Fitting an antibody to the helices of ribosomal protein bS20

How does an antibody grip a helical surface where greasy side chains lie among charged ones? Leucine and isoleucine favor burial, while their lysine and aspartate neighbors need water or a polar partner. That is the problem posed by our target, small ribosomal subunit protein bS20 from the Terrabacteria group.

Target sequence: MAKRIKSGLKRLRQSARRRVRNQTVRSRVRTLAKQGAGGSDTDLLLAIKAIDKAAAKGIIHKNTAARKKSRLVRRYRLASSRAS

Starting antibody Fv: VH: QVQLVQSGGEVKKPGASVKVSCKASGYTFRNYGISWVRQAPGQGLEWMGWIFLHNGLTNYEQKFQGRVTMTTDTSTGTAYMELRSLTSDDTAVYYCARETLIIRGYNVGFAMDVWGQGTTVTVSS VL: DIQLTQSPDSLAVSLGERATINCKSSQSLLGGYGSDNSLAWYQQKPGQPPKLLIYWADTRASGVPDRFSGSGSGTDFTLTISSLQAEDVAVYYCQQYYDLTYTFGGGTKVDIK

Predicted starting complex, target first:
Amino acid sequence: MAKRIKSGLKRLRQSARRRVRNQTVRSRVRTLAKQGAGGSDTDLLLAIKAIDKAAAKGIIHKNTAARKKSRLVRRYRLASSRAS
Amino acid sequence: QVQLVQSGGEVKKPGASVKVSCKASGYTFRNYGISWVRQAPGQGLEWMGWIFLHNGLTNYEQKFQGRVTMTTDTSTGTAYMELRSLTSDDTAVYYCARETLIIRGYNVGFAMDVWGQGTTVTVSS
Amino acid sequence: DIQLTQSPDSLAVSLGERATINCKSSQSLLGGYGSDNSLAWYQQKPGQPPKLLIYWADTRASGVPDRFSGSGSGTDFTLTISSLQAEDVAVYYCQQYYDLTYTFGGGTKVDIK
């Protein structure tokens, strides 16, 4: 009983740490994507790389990553042409 | 007319530092990035890092982390690369190159489309 | 880090003949889902800085003669010079930009036979 309770607490702590890490990655992707839509070349690059990395880790689905990148590039181009 | 002009060659002793300049002309400097690439005598190209002016972001190759600092002066359109704690293994020609955004579909990258003439740094005792 | 291995280290080709240079990556350079290959080719003539030839594995940079072509996908890439000219004597480098930390191949020296 006591050993099972301790093992269960270890799994809960590890799961909580993974959950925080995944949420941090999702938050970073959201922030970078917002910045990347603003017409900056570097911000676009960082956003695309963050989306691809999150998809490679399974934090976002591959199909979701493709849609995010497509919409991001479209928004970047619109913002870039208005700034030009 | 897009041009990168680098500072002259330098001779340094082990343990010293070197700071190479790269002056850009013919384009809007702050809209691009600069990579630094070196080439030891008779050897291939070795990427050292890049800097982008828009957000001041740098990225250094792990080998140079802690020894290299890349900066810019937007008022003069000049990029700088400082390499510290020099050894004879740092003897090389140092190039700066402009990073230009390339897009195909939703794929994004940067290509080094314009290069400086190179700066020879010789480290000898 | 992504390792790029070029072959051969050097080759000699008769004027007007085809030169073929290979680049192999330690991992796929297809960026993201269904993406293009993040690979570039550079030419460096003696005493000169490198010059961009090809990007996205197969797209010629502005001003590059059409005798230069790039092909391949994933981990295996090829630069082809369809009819070697005297001014093509140089060292050729592949370079990946799949990661934010770039790497170059070791180079391939092309000479006239």

Residues are numbered sequentially along each chain, not by an antibody scheme. Every structure and effect on binding here is a computed estimate, presumably sensible but never measured.

1. Problem: Before I order heavy-chain R30→T, tell me: does it hurt binding? Solution: No, the prediction is essentially neutral. Neither side chain keeps a steady contact with the target from this spot in CDR-H1. Heavy-chain Y106 picks up target A66, to no evident benefit, and the starting antibody remains the working design.

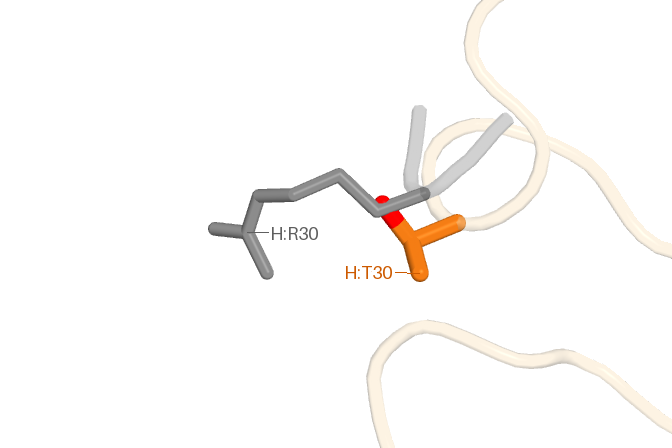
Heavy-chain R30→T has no target residue near enough to draw; close-ups show the old side chain in gray, the new one in orange and target residues in blue. These views use one predicted model apiece and draw its polar contacts as dashes; the text goes by what most predictions agree on, which may be fewer bonds.

2. Problem: So if I introduce heavy-chain L101→S with light-chain Y98→V, does binding go down? Solution: Yes, predicted binding drops. In CDR-H3, L101 rests against target D41 and Y76, while in CDR-L3 the backbone of Y98 hydrogen-bonds to target K49. The mutant cannot be placed reliably on the target. Losing leucine's nonpolar surface is a plausible cause, but either mutation could be responsible, and neither is kept.

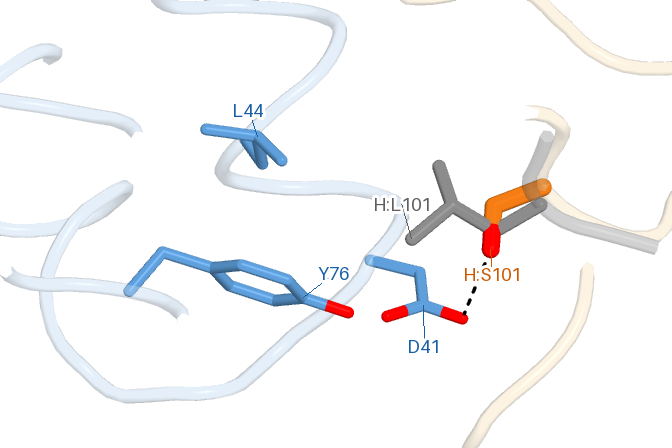
Heavy-chain L101→S is shown with target D41, L44 and Y76.

3. Problem: Is light-chain L30→V a neutral change as far as binding goes? Solution: Yes, it is modelled as neutral. This CDR-L1 position makes no lasting target contact with either residue, so trimming it presumably costs little. The working design keeps leucine.

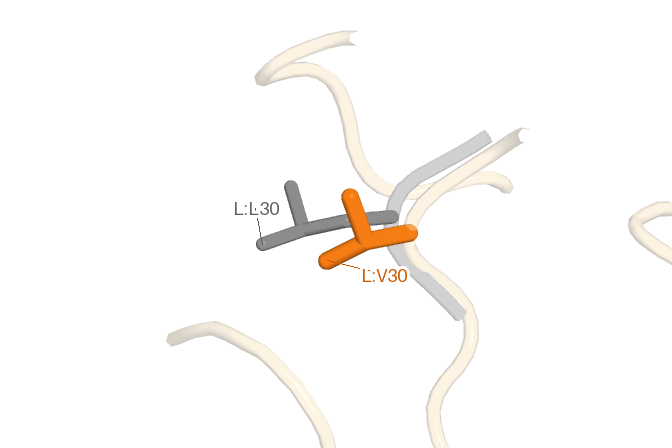
Light-chain L30→V is shown, with no target residue within drawing range.

4. Problem: Could you tell me whether light-chain Y97→M is likely to hurt the interaction? Solution: No, it is expected to stay about the same. This CDR-L3 residue bonds to target K49 through its backbone, which methionine supplies too. Heavy-chain Y106 again reaches target A66, but the mutation is not carried forward.

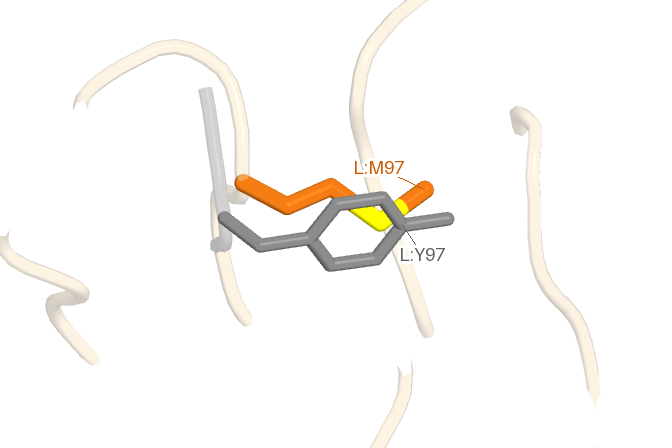
Light-chain Y97→M appears without any target residue close enough to draw.

5. Problem: Before heavy-chain I103→D goes on the order sheet, does it hurt binding? Solution: Yes, predicted binding suffers. Isoleucine in CDR-H3 lies against target Y76, and with aspartate the model finds no dependable bound arrangement. A carboxylate probably gives up too much hydration beside that aromatic ring. Isoleucine stays.

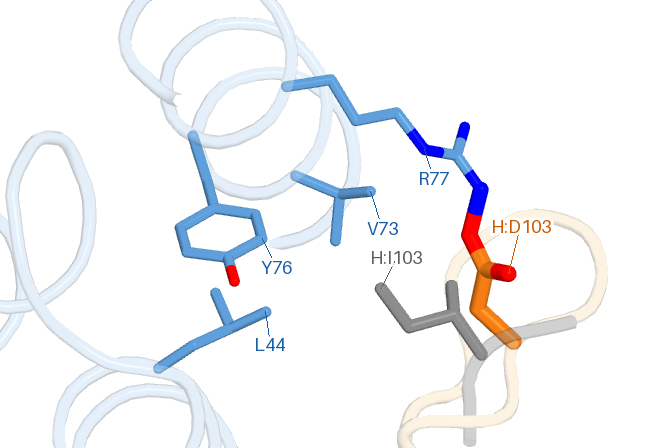
Heavy-chain I103→D is shown with target L44, V73, Y76 and R77.

6. Problem: If I introduce heavy-chain V108→I, does binding go down? Solution: Yes, it is computed to fall. This CDR-H3 valine nestles against target L44, L45 and I48, whereas the isoleucine design has no trustworthy placement. Both residues are hydrophobic and branched, so the likely trouble is a lack of room for the extra carbon. We retain valine.

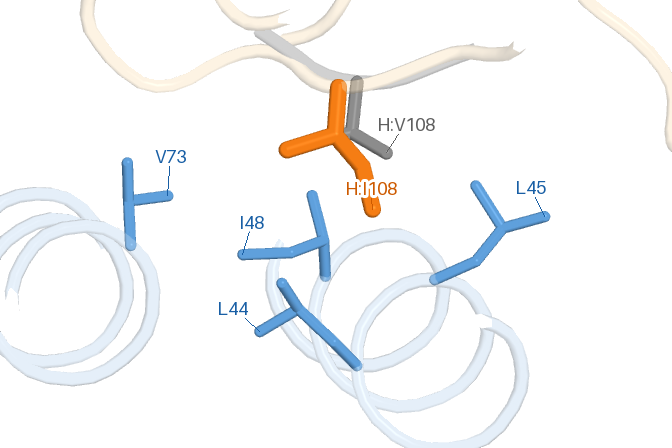
Heavy-chain V108→I appears among target L44, L45, I48 and V73.

7. Problem: Is heavy-chain L101→E neutral for binding? Solution: No, it is predicted to be severely detrimental. Leucine's packing on target D41 and Y76 gives way to a complex too uncertain to interpret. Glutamate would put a negative charge beside D41 while removing hydrophobic surface, which may explain why this design fares worse than the one containing serine here. It is discarded.

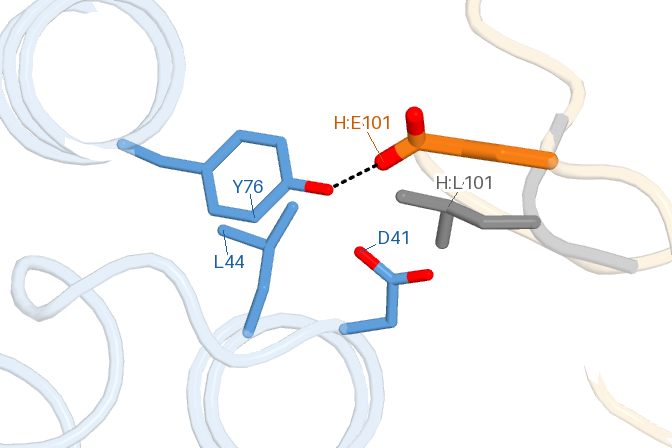
Heavy-chain L101→E is shown beside target D41, L44 and Y76.

8. Problem: Would you say heavy-chain I103→F is likely to hurt the interaction? Solution: No, the modelled interaction is about as strong as before. Phenylalanine keeps the contact with target Y76 and extends to L44 and V73. Set beside the aspartate result, this suggests that the position needs nonpolar character but gains little from extra reach. The working design is unchanged.

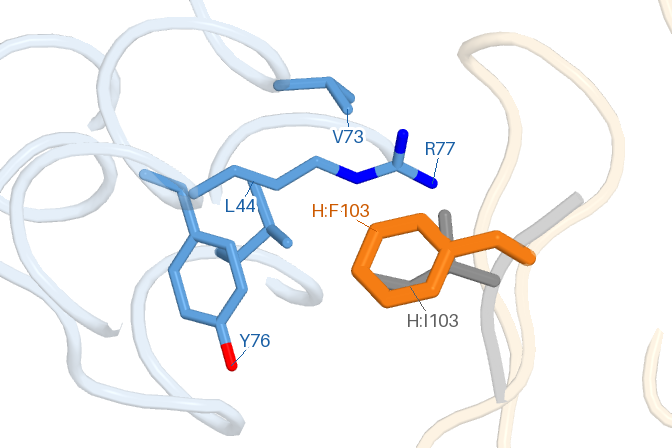
Heavy-chain I103→F appears with target L44, V73, Y76 and R77.

9. Problem: Before I order heavy-chain H54→S, should I expect it to hurt binding? Solution: No, it is essentially neutral in the prediction. The CDR-H2 histidine hydrogen-bonds to target S40 and D43. Serine bonds to target T42 instead, and heavy-chain L101 gains packing on target L44. The exchange seems roughly even, and histidine stays.

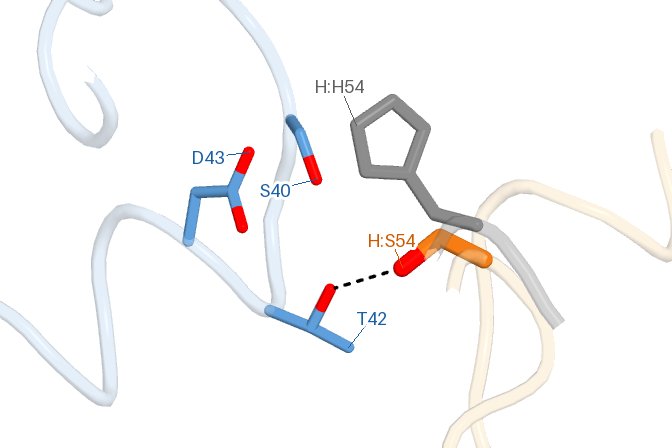
Heavy-chain H54→S is shown near target S40, T42 and D43.

10. Problem: So if I introduce heavy-chain Y32→L and G109→N together, does binding go down? Solution: No, predicted binding goes up. Position 32 in CDR-H1 shows no steady target contact before or after. In CDR-H3, glycine grazes target L45, and asparagine brushes both L45 and K49, perhaps offering the lysine a polar partner. Elsewhere, heavy-chain N31 settles against target D41 and heavy-chain Y106 against A66, while heavy-chain H54 loses its bond to target D43. We cannot credit either mutation alone, and both enter the working design.

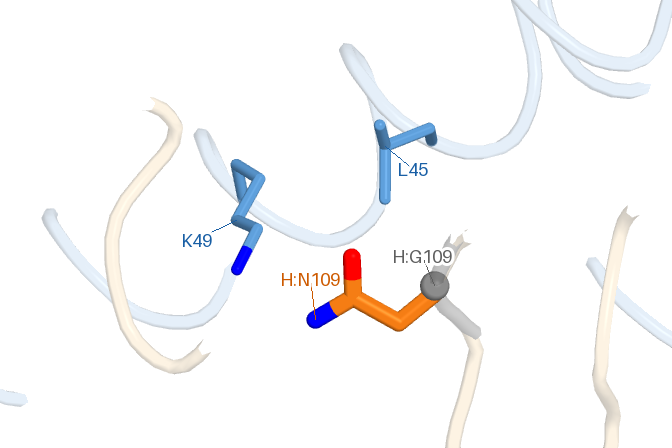
Heavy-chain G109→N is shown with target L45 and K49.

11. Problem: Is light-chain G32→I a neutral change? Solution: No, it is predicted to be beneficial. This CDR-L1 glycine only skims target D52 and K69, whereas isoleucine packs against target A55 and A56. Alanines leave a low, nonpolar patch on a helix, which a branched side chain can plausibly cover. The working design takes this mutation.

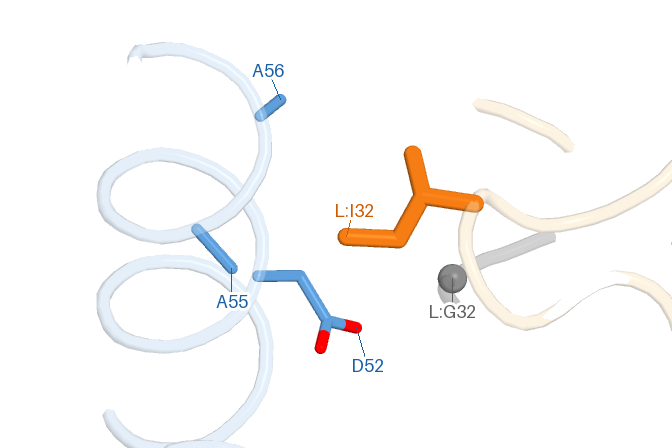
Light-chain G32→I is shown with target D52, A55 and A56, the old binder laid onto the new pose.

12. Problem: Could you let me know whether heavy-chain F110→M is likely to hurt the interaction? Solution: No, the model says it should help. In the working design, this CDR-H3 phenylalanine contacts target D41 and L45. Methionine keeps only L45, and heavy-chain N107 gains a hydrogen bond to target K69. A flexible side chain may let the loop seat itself better than a rigid ring does. Methionine is carried forward.

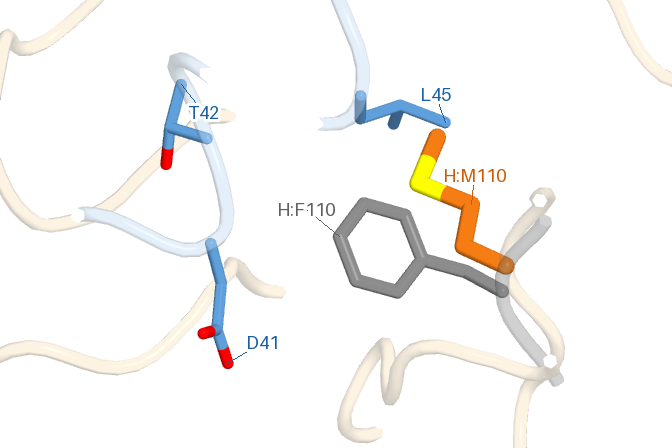
Heavy-chain F110→M appears with target D41, T42 and L45.

13. Problem: Before I put light-chain D99→P on the order sheet, does it hurt binding? Solution: Yes, predicted binding suffers badly. The aspartate has no persistent target contact, yet with proline the antibody cannot be positioned with confidence. Proline restricts the backbone and removes an amide hydrogen, so it may distort CDR-L3 near target K49. We keep aspartate.

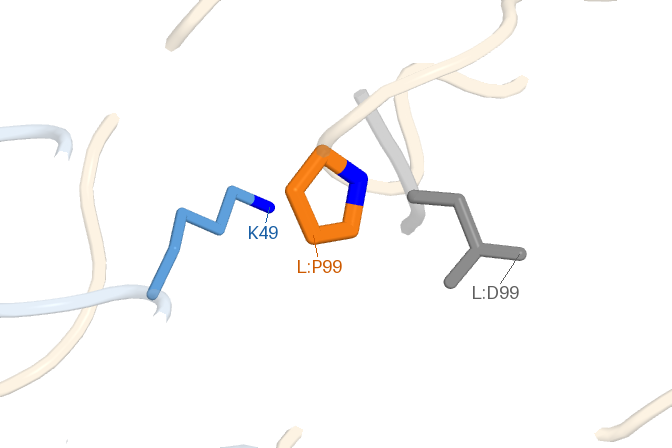
Light-chain D99→P is shown near target K49, the variant laid onto the earlier design's pose.

14. Problem: If I now introduce heavy-chain R30→T into the current working design, does binding go down? Solution: No, it is computed to rise. Arginine and threonine each only brush target D41, so the contacts do not explain the gain. The same mutation is neutral in the starting antibody, which suggests that its value depends on the intervening changes. This time it is kept.

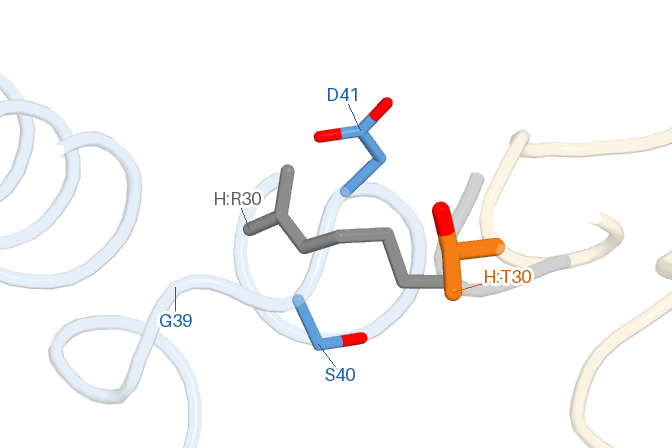
Heavy-chain R30→T is shown with target G39, S40 and D41.

15. Problem: Is heavy-chain V108→A neutral as far as binding goes? Solution: No, the predicted loss is large. Valine now touches target L44 and I48, but alanine reaches only L44. Heavy-chain Y106 loses target A66, heavy-chain N107 its bond to K69, and light-chain I32 its contact with A55. New packing of heavy-chain L101 on target L44 and a backbone bond from light-chain Y98 to target K49 do not compensate. With isoleucine also unfavorable, this site appears to select for size, and valine stays.

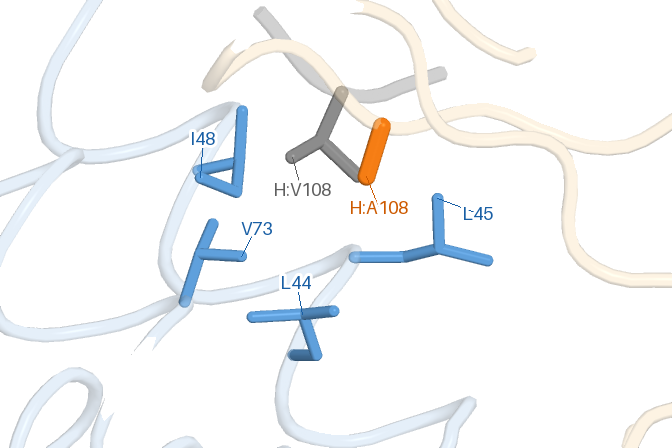
Heavy-chain V108→A appears among target L44, L45, I48 and V73.

The best design overall is design 14, which combines heavy-chain R30→T, Y32→L, G109→N and F110→M with light-chain G32→I. It is predicted to bind far better than the start, and its interface is modelled with confidence.

Final sequence: VH: QVQLVQSGGEVKKPGASVKVSCKASGYTFTNLGISWVRQAPGQGLEWMGWIFLHNGLTNYEQKFQGRVTMTTDTSTGTAYMELRSLTSDDTAVYYCARETLIIRGYNVNMAMDVWGQGTTVTVSS VL: DIQLTQSPDSLAVSLGERATINCKSSQSLLGIYGSDNSLAWYQQKPGQPPKLLIYWADTRASGVPDRFSGSGSGTDFTLTISSLQAEDVAVYYCQQYYDLTYTFGGGTKVDIK

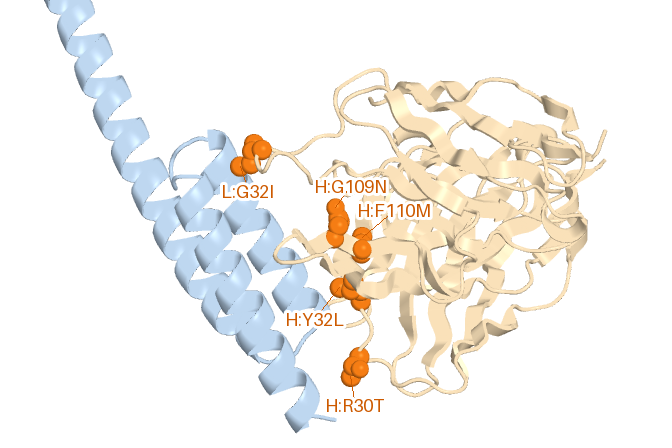
The whole final complex shows the target in pale blue and the binder in pale orange, with side chains that differ from the start as orange spheres.

What, then, does this target want? The predictions favor closely fitted hydrophobic side chains: heavy-chain V108 against target L44 and I48, heavy-chain M110 against L45, heavy-chain L101 against D41 and Y76, and light-chain I32 over A55 and A56. In the final model, heavy-chain F52 and L32 also cover target T42 and L45, although L32 shows no such contact when first introduced.

Around this core, the models favor residues that can meet charged neighbors. Heavy-chain N107 and N109 hydrogen-bond to target K69 and K49 respectively, and light-chain L100 leans on K49. Heavy-chain Y106 and light-chain Y33 lie along the target helix bearing A66 and K69, with Y33 also bonding to target D52.

The predictions argue against acidic residues at heavy-chain 101 and 103, against enlarging or shrinking the valine at heavy-chain 108, and against proline at light-chain 99. They appear to reward fit and loop shape more reliably than added contact alone.